Student: These are the two sequences we start from.
Target, a DUF503 domain-containing protein from Armatimonadota (possibly one domain of it): MLIGALTVSYRLEGVETLKAKRQVVRGLLDSARNKFRIAAAEVEDLNLIGNVTLGFAAVSNDRRHLASLLQHLKEHLDSRMSYRITELREEVFEV
Starting binder, an antibody Fv with chains VH and VL: VH: EVQLVESGGGLVQPGGSLRLSCAASGFSITTAAQVWVRQAPGKGLEWVAFITPVSGTTYYADTMKGRFTISRDNSKNTLYLQMNSLRAEDTAVYYCTRLTYTPYSEGVWGQGTLVTVSS VL: DIQMTQSPSSLSASVGDRVTITCSASSSIYDVYWYQQKPGKSPKPWIYRTNILQSGVPSRFSGSGSGTDFTLTISSLQPEDFATYYCQHDYGGKLTFGQGTKVEIK

Structure prediction before any mutation:
Amino acid sequence: MLIGALTVSYRLEGVETLKAKRQVVRGLLDSARNKFRIAAAEVEDLNLIGNVTLGFAAVSNDRRHLASLLQHLKEHLDSRMSYRITELREEVFEV
Amino acid sequence: EVQLVESGGGLVQPGGSLRLSCAASGFSITTAAQVWVRQAPGKGLEWVAFITPVSGTTYYADTMKGRFTISRDNSKNTLYLQMNSLRAEDTAVYYCTRLTYTPYSEGVWGQGTLVTVSS
Amino acid sequence: DIQMTQSPSSLSASVGDRVTITCSASSSIYDVYWYQQKPGKSPKPWIYRTNILQSGVPSRFSGSGSGTDFTLTISSLQPEDFATYYCQHDYGGKLTFGQGTKVEIK
């Protein structure tokens, strides 16, 4: 069984409160969950307004399928100018 | 080990062109934003250009006025800076860097490559 | 269009002194990043997100600030701290550096 993990970090713009940030985060997580069969959460930077770090996990028995899913997920997450991806970490491992 | 190595600097006449390369090793250039920063002799750091990891969206300092183009070749894990219409004030050491804003990845700067624009 | 102004431009201090470098933004910003550069060398990341030291940075360094005013402090200056320090901010993919503060040891 293969597990694909992706961590994505963003810089946000025009967000002035943690409440407003949490609404942005909810939107990103819900959008990813709605499009992909994937586990998703905010995993770091929870108390920062201008920075967001999201974690994603998927399972598959096919390495090529998992790589394709993770690539499409990255492209989906990078669809907005006001939520700029600054860094990603990707890992695929067998369990 | 994570490493960035610039090349392609040299002496060029005003109005000329030069392409800088930055070869990355130990990480994929698609995993973090890649940046060119320059430093004129005896001066401070000045941002030149930025390319995003996934979409490859590019950003430029206003002072470059469309003369410079950042790009990358993912198959060669290499970042480029195409510089056209060079002027004396473009004389600087040019650094490529991986700027990270998180504790997960080490920020890395190359050693720099000198560009001299002179008659 | 955010301008970052560092103060002082240069300073000279004795080993053991407390040194404070300031970075002022032209409008309110989320955070700043600090870099150390020694003569003839590339800049090194030093402090990220205003107040978090990079791995290997001595605990005599600290960062603080919010809004428009940010500081880097060296609690007890050492000979190896001779360098130029730059603050930096990123907004909308536009990176802005302060002009630098050169720290010299007497």
């Amino acid at each position: 069984m293969l597990i694909g993990a992706l961590t994505v970090s963003y810089r946000l713009e025009g967000v002035e409160t943690l409440k407003a940030k949490r609404q942005v985060v909810r939107g990103l997580l819900d959008s990813a969950r709605n499009k992909f069969r994937i586990a998703a959460a905010e995993v770091e930077d929870l108390n920062l307004i201008g920075n967001v770090t999201l974690g994603f996990a998927a399972v598959s028995n096919d390495r090529r399928h998992l790589a394709s899913l993770l690539q499409h997920l990255k492209e989906h997450l990078d669809s907005r100018m006001s939520y700029r991806i600054t860094e990603l970490r990707e890992e695929v491992f067998e369990v | 080990e994570v490493q960035l190595v610039e090349s392609g600097g040299g002496l060029v006449q005003p109005g000329g062109s030069l392409r800088l390369s930055c070869a990355a090793s130990g990480f994929s250039i698609t995993t973090a934003a890649q940046v060119w920063v320059r430093q004129a002799p005896g001066k401070g750091l000045e941002w030149v250009a930025f390319i995003t990891p996934v979409s490859g969206t590019t950003y430029y300092a206003d002072t470059m006025k469309g003369r410079f183009t950042i790009s990358r070749d993912n198959s060669k894990n290499t970042l480029y800076l195409q510089m056209n219409s060079l002027r004396a004030e473009d004389t600087a050491v040019y650094y490529c860097t991986r700027l990270t804003y998180t504790p997960y990845s080490e920020g890395v700067w190359g050693q720099g490559t000198l560009v001299t624009v002179s008659s | 269009d955010i301008q970052m102004t560092q103060s002082p431009s240069s300073l000279s201090a004795s080993v053991g002194d407390r040194v404070t470098i300031t970075c002022s933004a032209s409008s309110s910003i989320y955070d700043v990043y600090w870099y150390q550069q020694k003569p003839g060398k590339s800049p090194k990341p030093w402090i990220y997100r205003t107040n978090i030291l990079q791995s290997g940075v001595p605990s005599r360094f600290s960062g603080s600030g919010s809004g428009t005013d940010f500081t880097l402090t060296i609690s007890s200056l050492q000979p190896e701290d001779f360098a130029t320090y730059y603050c930096q901010h990123d907004y909308g993919g536009k990176l802005t550096f302060g002009q630098g503060t050169k720290v010299e040891i007497k």
What does the site on the target look like?

Tutor: It is a strongly charged patch. The target's R11, R84, R89 and K74 lie among its acids E13, E44, D45, E75, D78 and E87, with greasy spots at L48, I49, I85 and L88. VH covers the strand from R84 to R89 and the helix residues K74 to D78, while VL sits over the loops around E13 and L48. Binder residues are counted sequentially along each chain. Structures and binding outcomes alike are computed by a model, not measured in a laboratory.

Student: Take VH A33Y + S105D. A33, in CDR-H1, shares a backbone-backbone H-bond with the target's T86, and S105, in CDR-H3, H-bonds to E87. What does the design do?

Tutor: It is expected to be a much weaker binder, so the starting design remains the running best. The model can't settle on a reliable placement, so there are no new contacts to read. One likely cost is D105, which brings a negative charge towards the acidic E87, but the two mutations aren't separated.

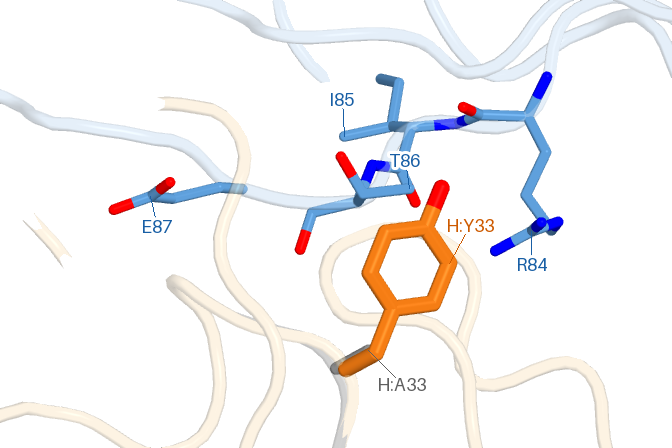
VH A33Y beside the target's R84, I85, T86 and E87, with the old side chain gray, the new one orange and the target blue. Each close-up shows one of several predicted models, with close polar atoms joined by dashes; the description keeps to bonds found in a majority of the models.

Student: Next is VH T31W + Y101E. T31 in CDR-H1 pairs backbone to backbone with the target's L88, and Y101 in CDR-H3 packs against R11 and T86.

Tutor: This pair is predicted to destabilize the complex badly, and the running best stands. Again the model offers no dependable pose. Glutamate has no aromatic ring to lay against R11 and T86, which may be part of the loss. T31W could contribute too.

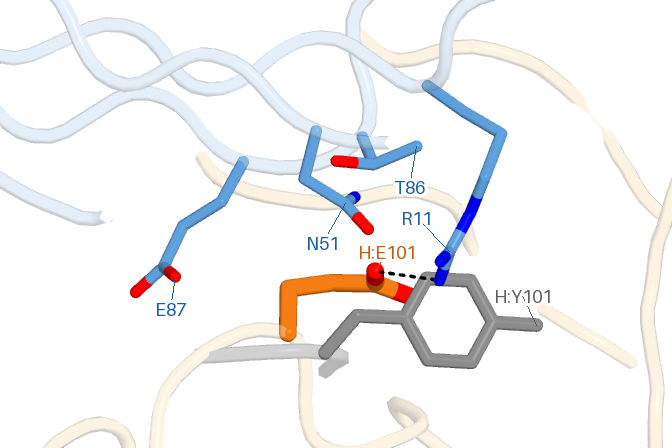
VH Y101E with the target's R11, N51, T86 and E87.

Student: What about VH T52W + Y104D? T52 in CDR-H2 packs on the target's R84. Y104 in CDR-H3 H-bonds to E44 and packs on E44 and R89.

Tutor: Predicted binding is greatly reduced, and the running best is kept. W52 does reach more of the target, packing on R84, I85 and T86, yet D104 keeps only a faint touch on R89. The short, negative aspartate probably suits a spot beside E44 poorly, though the pair can't be untangled.

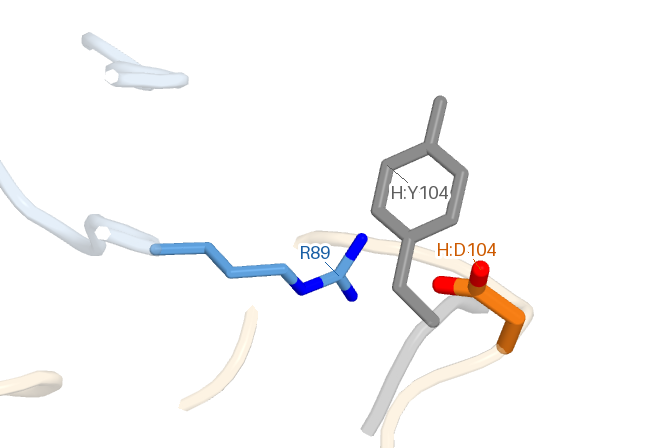
VH Y104D near the target's R89.

Student: Now a design across both chains: VH T102Y + VL Y33I. T102 in CDR-H3 H-bonds to the target's E87, while Y33 in CDR-L1 only grazes R11.

Tutor: It is expected to be a weaker binder, so it is not carried forward. Y102 packs on S9 and E87 but no longer H-bonds to E87, and I33 has no lasting contact. Losing that polar link to an acid may matter more than the added bulk, if T102Y is the mutation at fault.

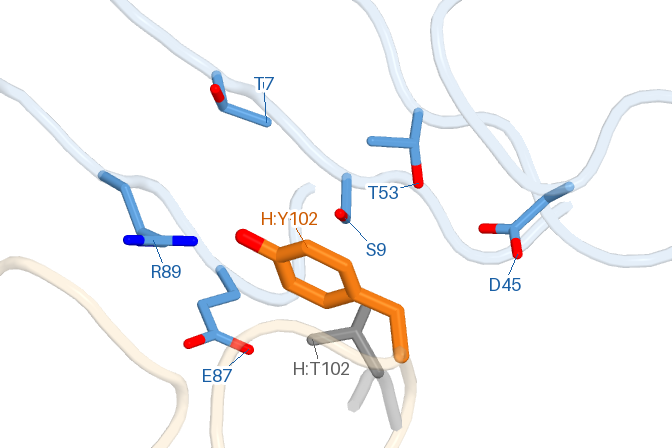
VH T102Y among the target's T7, S9, D45, T53, E87 and R89.

Student: VL Y30R is a single mutation. In CDR-L1, Y30's side chain H-bonds to the backbone of the target's V15 and the residue packs on I49 and G50. Does arginine fit there?

Tutor: Predicted binding is improved, and this becomes the running best. R30 keeps the H-bond to V15's backbone and the packing on G50, but gives up I49. In CDR-H3, Y104 now H-bonds to D45 instead of E44. A positive charge near the acids of this loop, E13 and E16, may help, but no salt bridge appears, so the contacts explain the gain only partly.

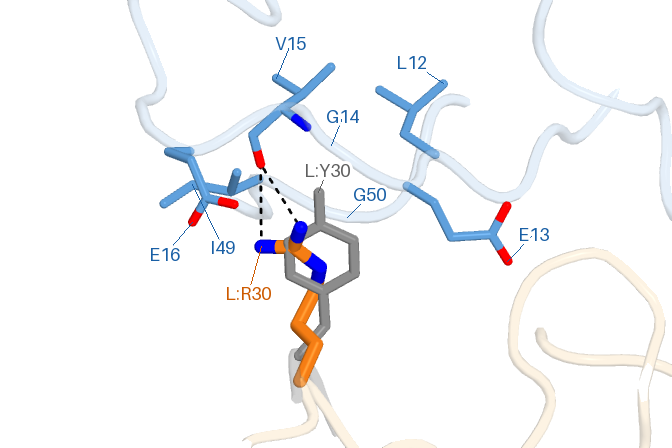
VL Y30R over the target's L12, E13, G14, V15, E16, I49 and G50.

Student: On that background, consider VH P53I + VL Y33N + G92S. P53 in CDR-H2 packs on the target's I85, T86 and L88. Y33 brushes R11, and G92 in CDR-L3 H-bonds to E13 through its backbone.

Tutor: The design is predicted to be a weaker binder, and the running best is unchanged. I53 still packs on the same residues and on E87, and S92 keeps the backbone H-bond, while N33 has no steady contact. Elsewhere, A33 loses its backbone H-bond with T86. That loss may weigh on the result, but nothing shows which mutation causes it.

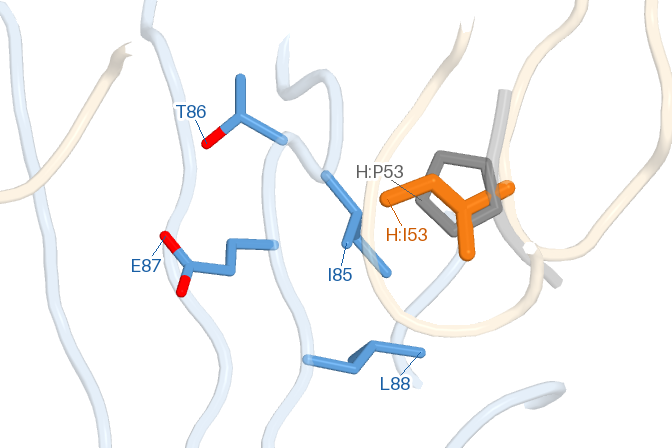
VH P53I against the target's I85, T86, E87 and L88.

Student: Then VH A32G + A33D + VL D90E. A32 in CDR-H1 lightly touches the target's T86 and E87, and A33 has its backbone H-bond with T86. In CDR-L3, D90 H-bonds to R11 through its backbone and forms a salt bridge with R84, though it sits near the like-charged E13.

Tutor: These three together are predicted to stabilize the complex, and they join Y30R in the new running best. D33 forms a salt bridge with R84. E90 keeps its bond to R84 and adds one to R11, with E13 still close by. G32 touches what A32 did. More negative charge facing two arginines is the likely reason, although the share of each mutation is unknown.

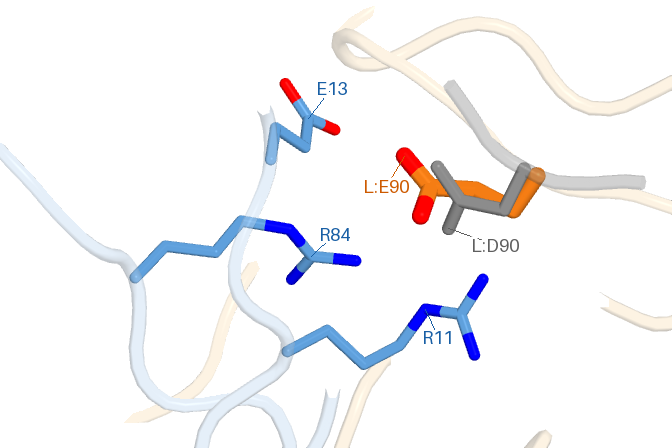
VL D90E with the target's R11, E13 and R84.

Student: VL D31Q + Y91N comes next. D31 in CDR-L1 has a salt bridge with the target's R11, and Y91 in CDR-L3 packs on E13.

Tutor: Predicted binding is essentially unchanged, so the running best stays as it is. Q31 merely skims R11 and N51, while N91 still packs on E13. E90 continues to pair with R11, which may cushion the loss of D31's charge.

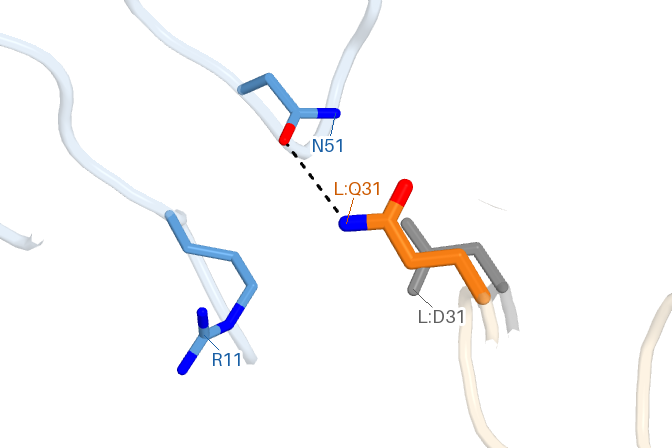
VL D31Q near the target's R11 and N51.

Student: How about VH V54A + VL R49N? V54 in CDR-H2 packs on the target's K74, E75 and D78. R49 in CDR-L2 forms a salt bridge with D45 and packs on L48 and N51.

Tutor: This is expected to be a weaker binder, and it is set aside. A54 has little left but a light touch on L88. N49 packs on L48 and H-bonds to N51, but the salt bridge is gone. Smaller, uncharged side chains probably give up too much here, though the design doesn't say which loss counts more.

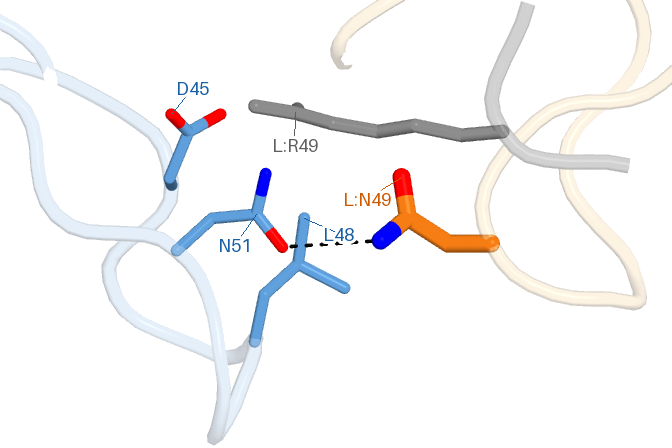
VL R49N beside the target's D45, L48 and N51.

Student: VH G32R + T100N + Y101N changes three loop residues. G32 barely meets the target's T86 and E87, T100 in CDR-H3 packs on E87, and Y101 packs on R11 and T86 with a backbone H-bond to E87.

Tutor: The complex is predicted to be strongly destabilized, so the running best holds. R32 does gain a salt bridge with E87. Even so, N100 only skims R11 and N101 has no steady contact at all. As with Y101E, the aromatic ring is missing, a plausible cause that the other two mutations keep from being certain.

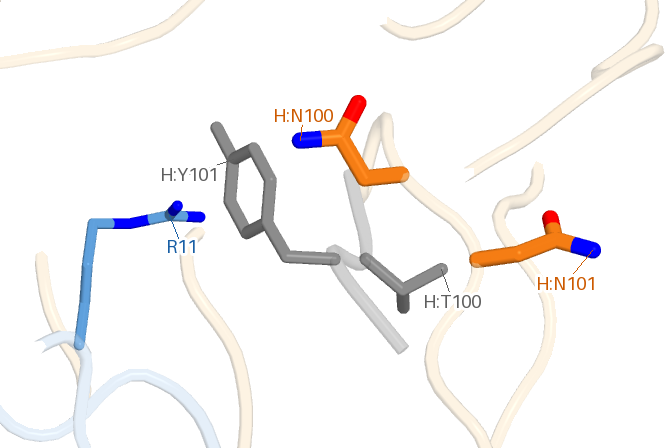
VH Y101N and T100N near the target's R11.

Student: And VH G32P + Y101I + VL R49L? The old residues make the contacts we have just covered, including R49's salt bridge with the target's D45.

Tutor: Predicted binding is far lower, and nothing is carried forward. No trustworthy pose comes out, so the new contacts are unknown. I101 is greasy but not aromatic, and L49 has no charge to offer D45. Either could hurt, and so could the proline.

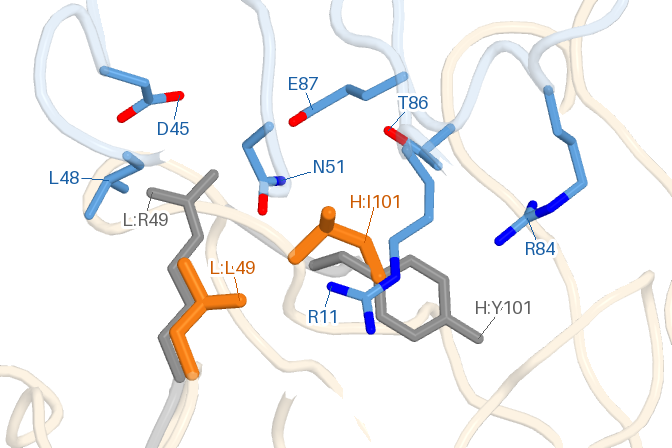
VH Y101I and VL R49L with the target's R11, D45, L48, N51, R84, T86 and E87.

Student: Consider VH P53M + T100E. P53 packs on the target's I85 and T86, and T100 packs on E87.

Tutor: It is expected to be a much weaker binder, and the running best remains. The model finds no convincing placement. E100 would set like charges side by side at E87, but T100N also sat in a much weaker design, so charge may not be the whole story.

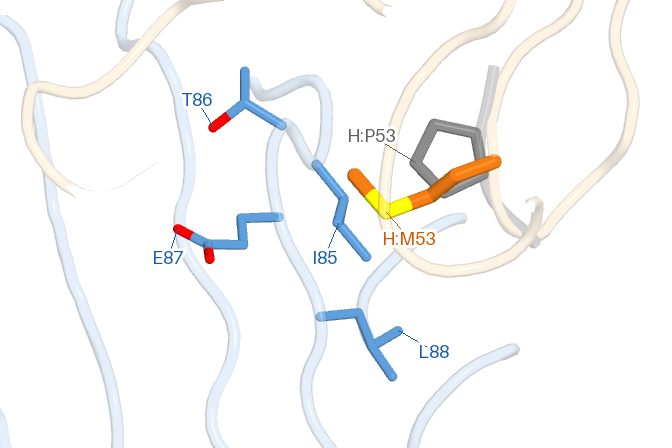
VH P53M by the target's I85, T86, E87 and L88.

Student: VH D33S + S55L alters two polar contacts. D33 holds the salt bridge with the target's R84, and S55 in CDR-H2 H-bonds to D78 through both backbone and side chain.

Tutor: A large drop in predicted binding follows, so D33 and S55 stay in the running best. The pose is too uncertain to yield contacts. Serine has no charge for R84, and leucine's side chain can't H-bond to D78. Both changes remove polarity, and their effects can't be told apart.

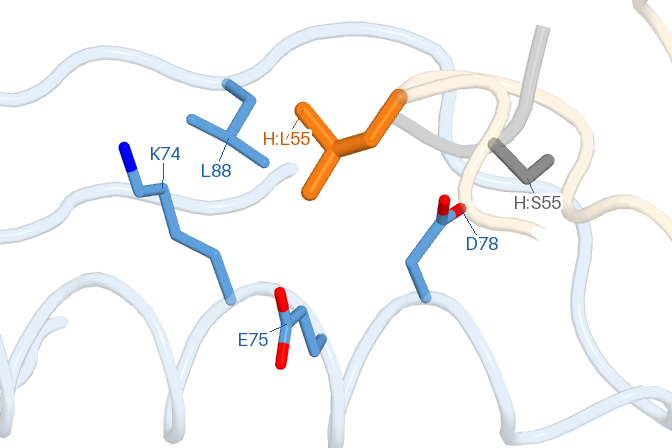
VH S55L with the target's K74, E75, D78 and L88.

Student: VL G92N stands alone, so its effect can be isolated. G92 H-bonds to the target's E13 through its backbone.

Tutor: The mutation is predicted to destabilize the complex, and glycine is kept. N92 loses the H-bond and finds no steady contact in its place. The larger side chain may keep the backbone from its place; the smaller serine tried here earlier did preserve that bond.

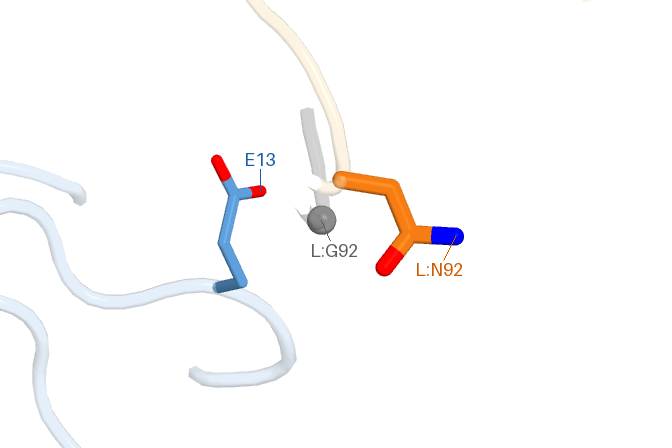
VL G92N beside the target's E13.

Student: Now VH T100R + S105N + VL R30N. T100 packs on the target's E87, S105 H-bonds to it, and R30 H-bonds to V15's backbone and packs on G50.

Tutor: Predicted binding falls steeply, and the running best is unaltered. N105 H-bonds to E87 and packs on it, but R100 has no lasting contact despite its opposite charge. N30 only grazes G50. Asparagine is shorter and uncharged, which may explain what is lost at position 30, but not how much each mutation costs.

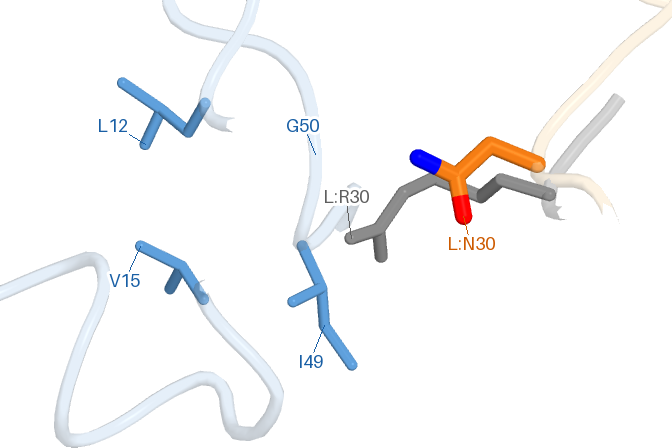
VL R30N with the target's L12, V15, I49 and G50.

Student: VH Q34M + T57K involves two residues, in CDR-H1 and CDR-H2, that have no steady contact with the target. Can they matter?

Tutor: Together they are expected to make a stronger binder, and both enter the running best. M34 still touches nothing, while K57 comes lightly near D78. Opposite charges there may help a little, but the contacts don't really account for the gain, and T102 even loses a backbone H-bond to E87.

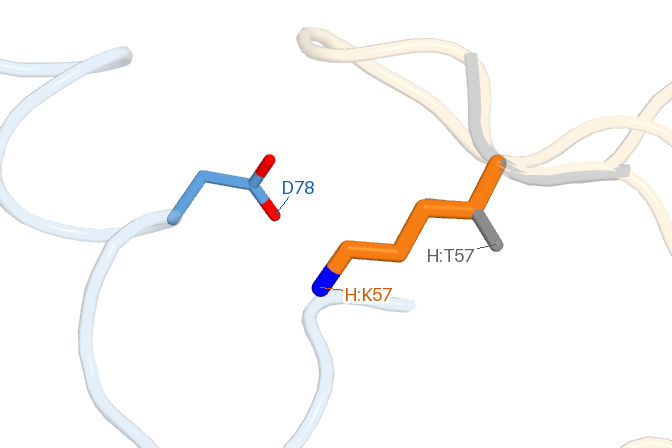
VH T57K near the target's D78.

Student: And VL G93A, in CDR-L3, where G93 lightly touches the target's E13?

Tutor: Predicted binding shows no real change, and the running best keeps G93. A93 has the same light touch. One added methyl group at the edge of the contact is probably too small a change to matter.

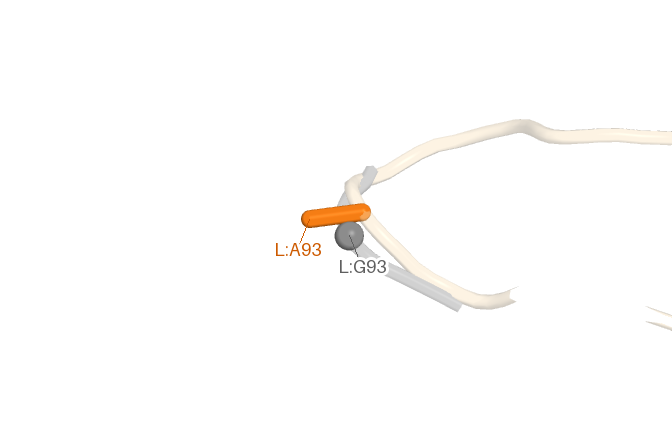
VL G93A, with no target residue close enough to be drawn.

Student: Which design is best overall, and how does it compare with the start?

Tutor: The best is the running best from VH Q34M + T57K, which also carries VH A32G + A33D and VL Y30R + D90E. It is predicted to be a much stronger binder than the starting design.
Best design, VH and VL: VH: EVQLVESGGGLVQPGGSLRLSCAASGFSITTGDMVWVRQAPGKGLEWVAFITPVSGKTYYADTMKGRFTISRDNSKNTLYLQMNSLRAEDTAVYYCTRLTYTPYSEGVWGQGTLVTVSS VL: DIQMTQSPSSLSASVGDRVTITCSASSSIRDVYWYQQKPGKSPKPWIYRTNILQSGVPSRFSGSGSGTDFTLTISSLQPEDFATYYCQHEYGGKLTFGQGTKVEIK

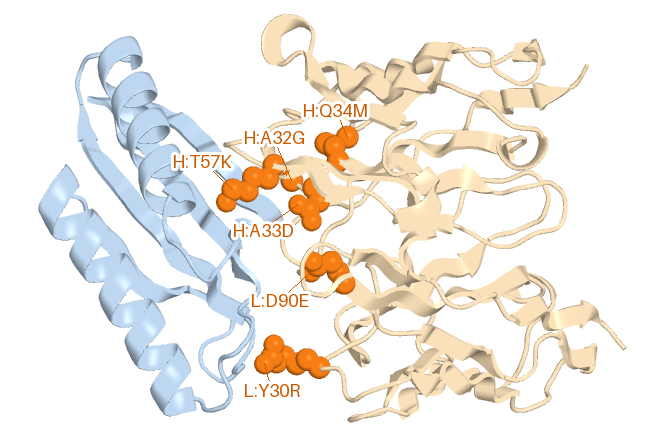
The whole final complex, with the target pale blue, the binder pale orange and the side chains that differ from the start shown as orange spheres.

Student: So what does this target want from a binder?

Tutor: The predictions favor matching its charges. Acids suit the arginines: VH D33 reaches R84, and VL E90 reaches both R84 and R11. Basic residues suit the acidic side, with VL R49 on D45 and VL R30 by the V15 loop. Of these, only Y30R was tested alone.

In CDR-H3, the predictions favor an aromatic residue at VH 101, since E, N and I there all sit in much weaker designs, though always with other mutations. VH T100 is best left alone on the same evidence, with N, E and R all faring badly in company. Small polar residues at VH 102 and 105 H-bond to E87, and an added acid beside it is a risk. Y104 is worth keeping near E44 and D45.

In CDR-H2, S55 serves D78, while P53 and V54 supply packing; their replacements appear only in weaker designs, again never alone. VL 92 favors glycine, because asparagine by itself weakens predicted binding. VL 93 tolerates alanine, and VL 31 and 91 tolerate a joint change. Above all, a new contact is no guarantee: W52 and R32 both gain some in designs predicted to bind far less well.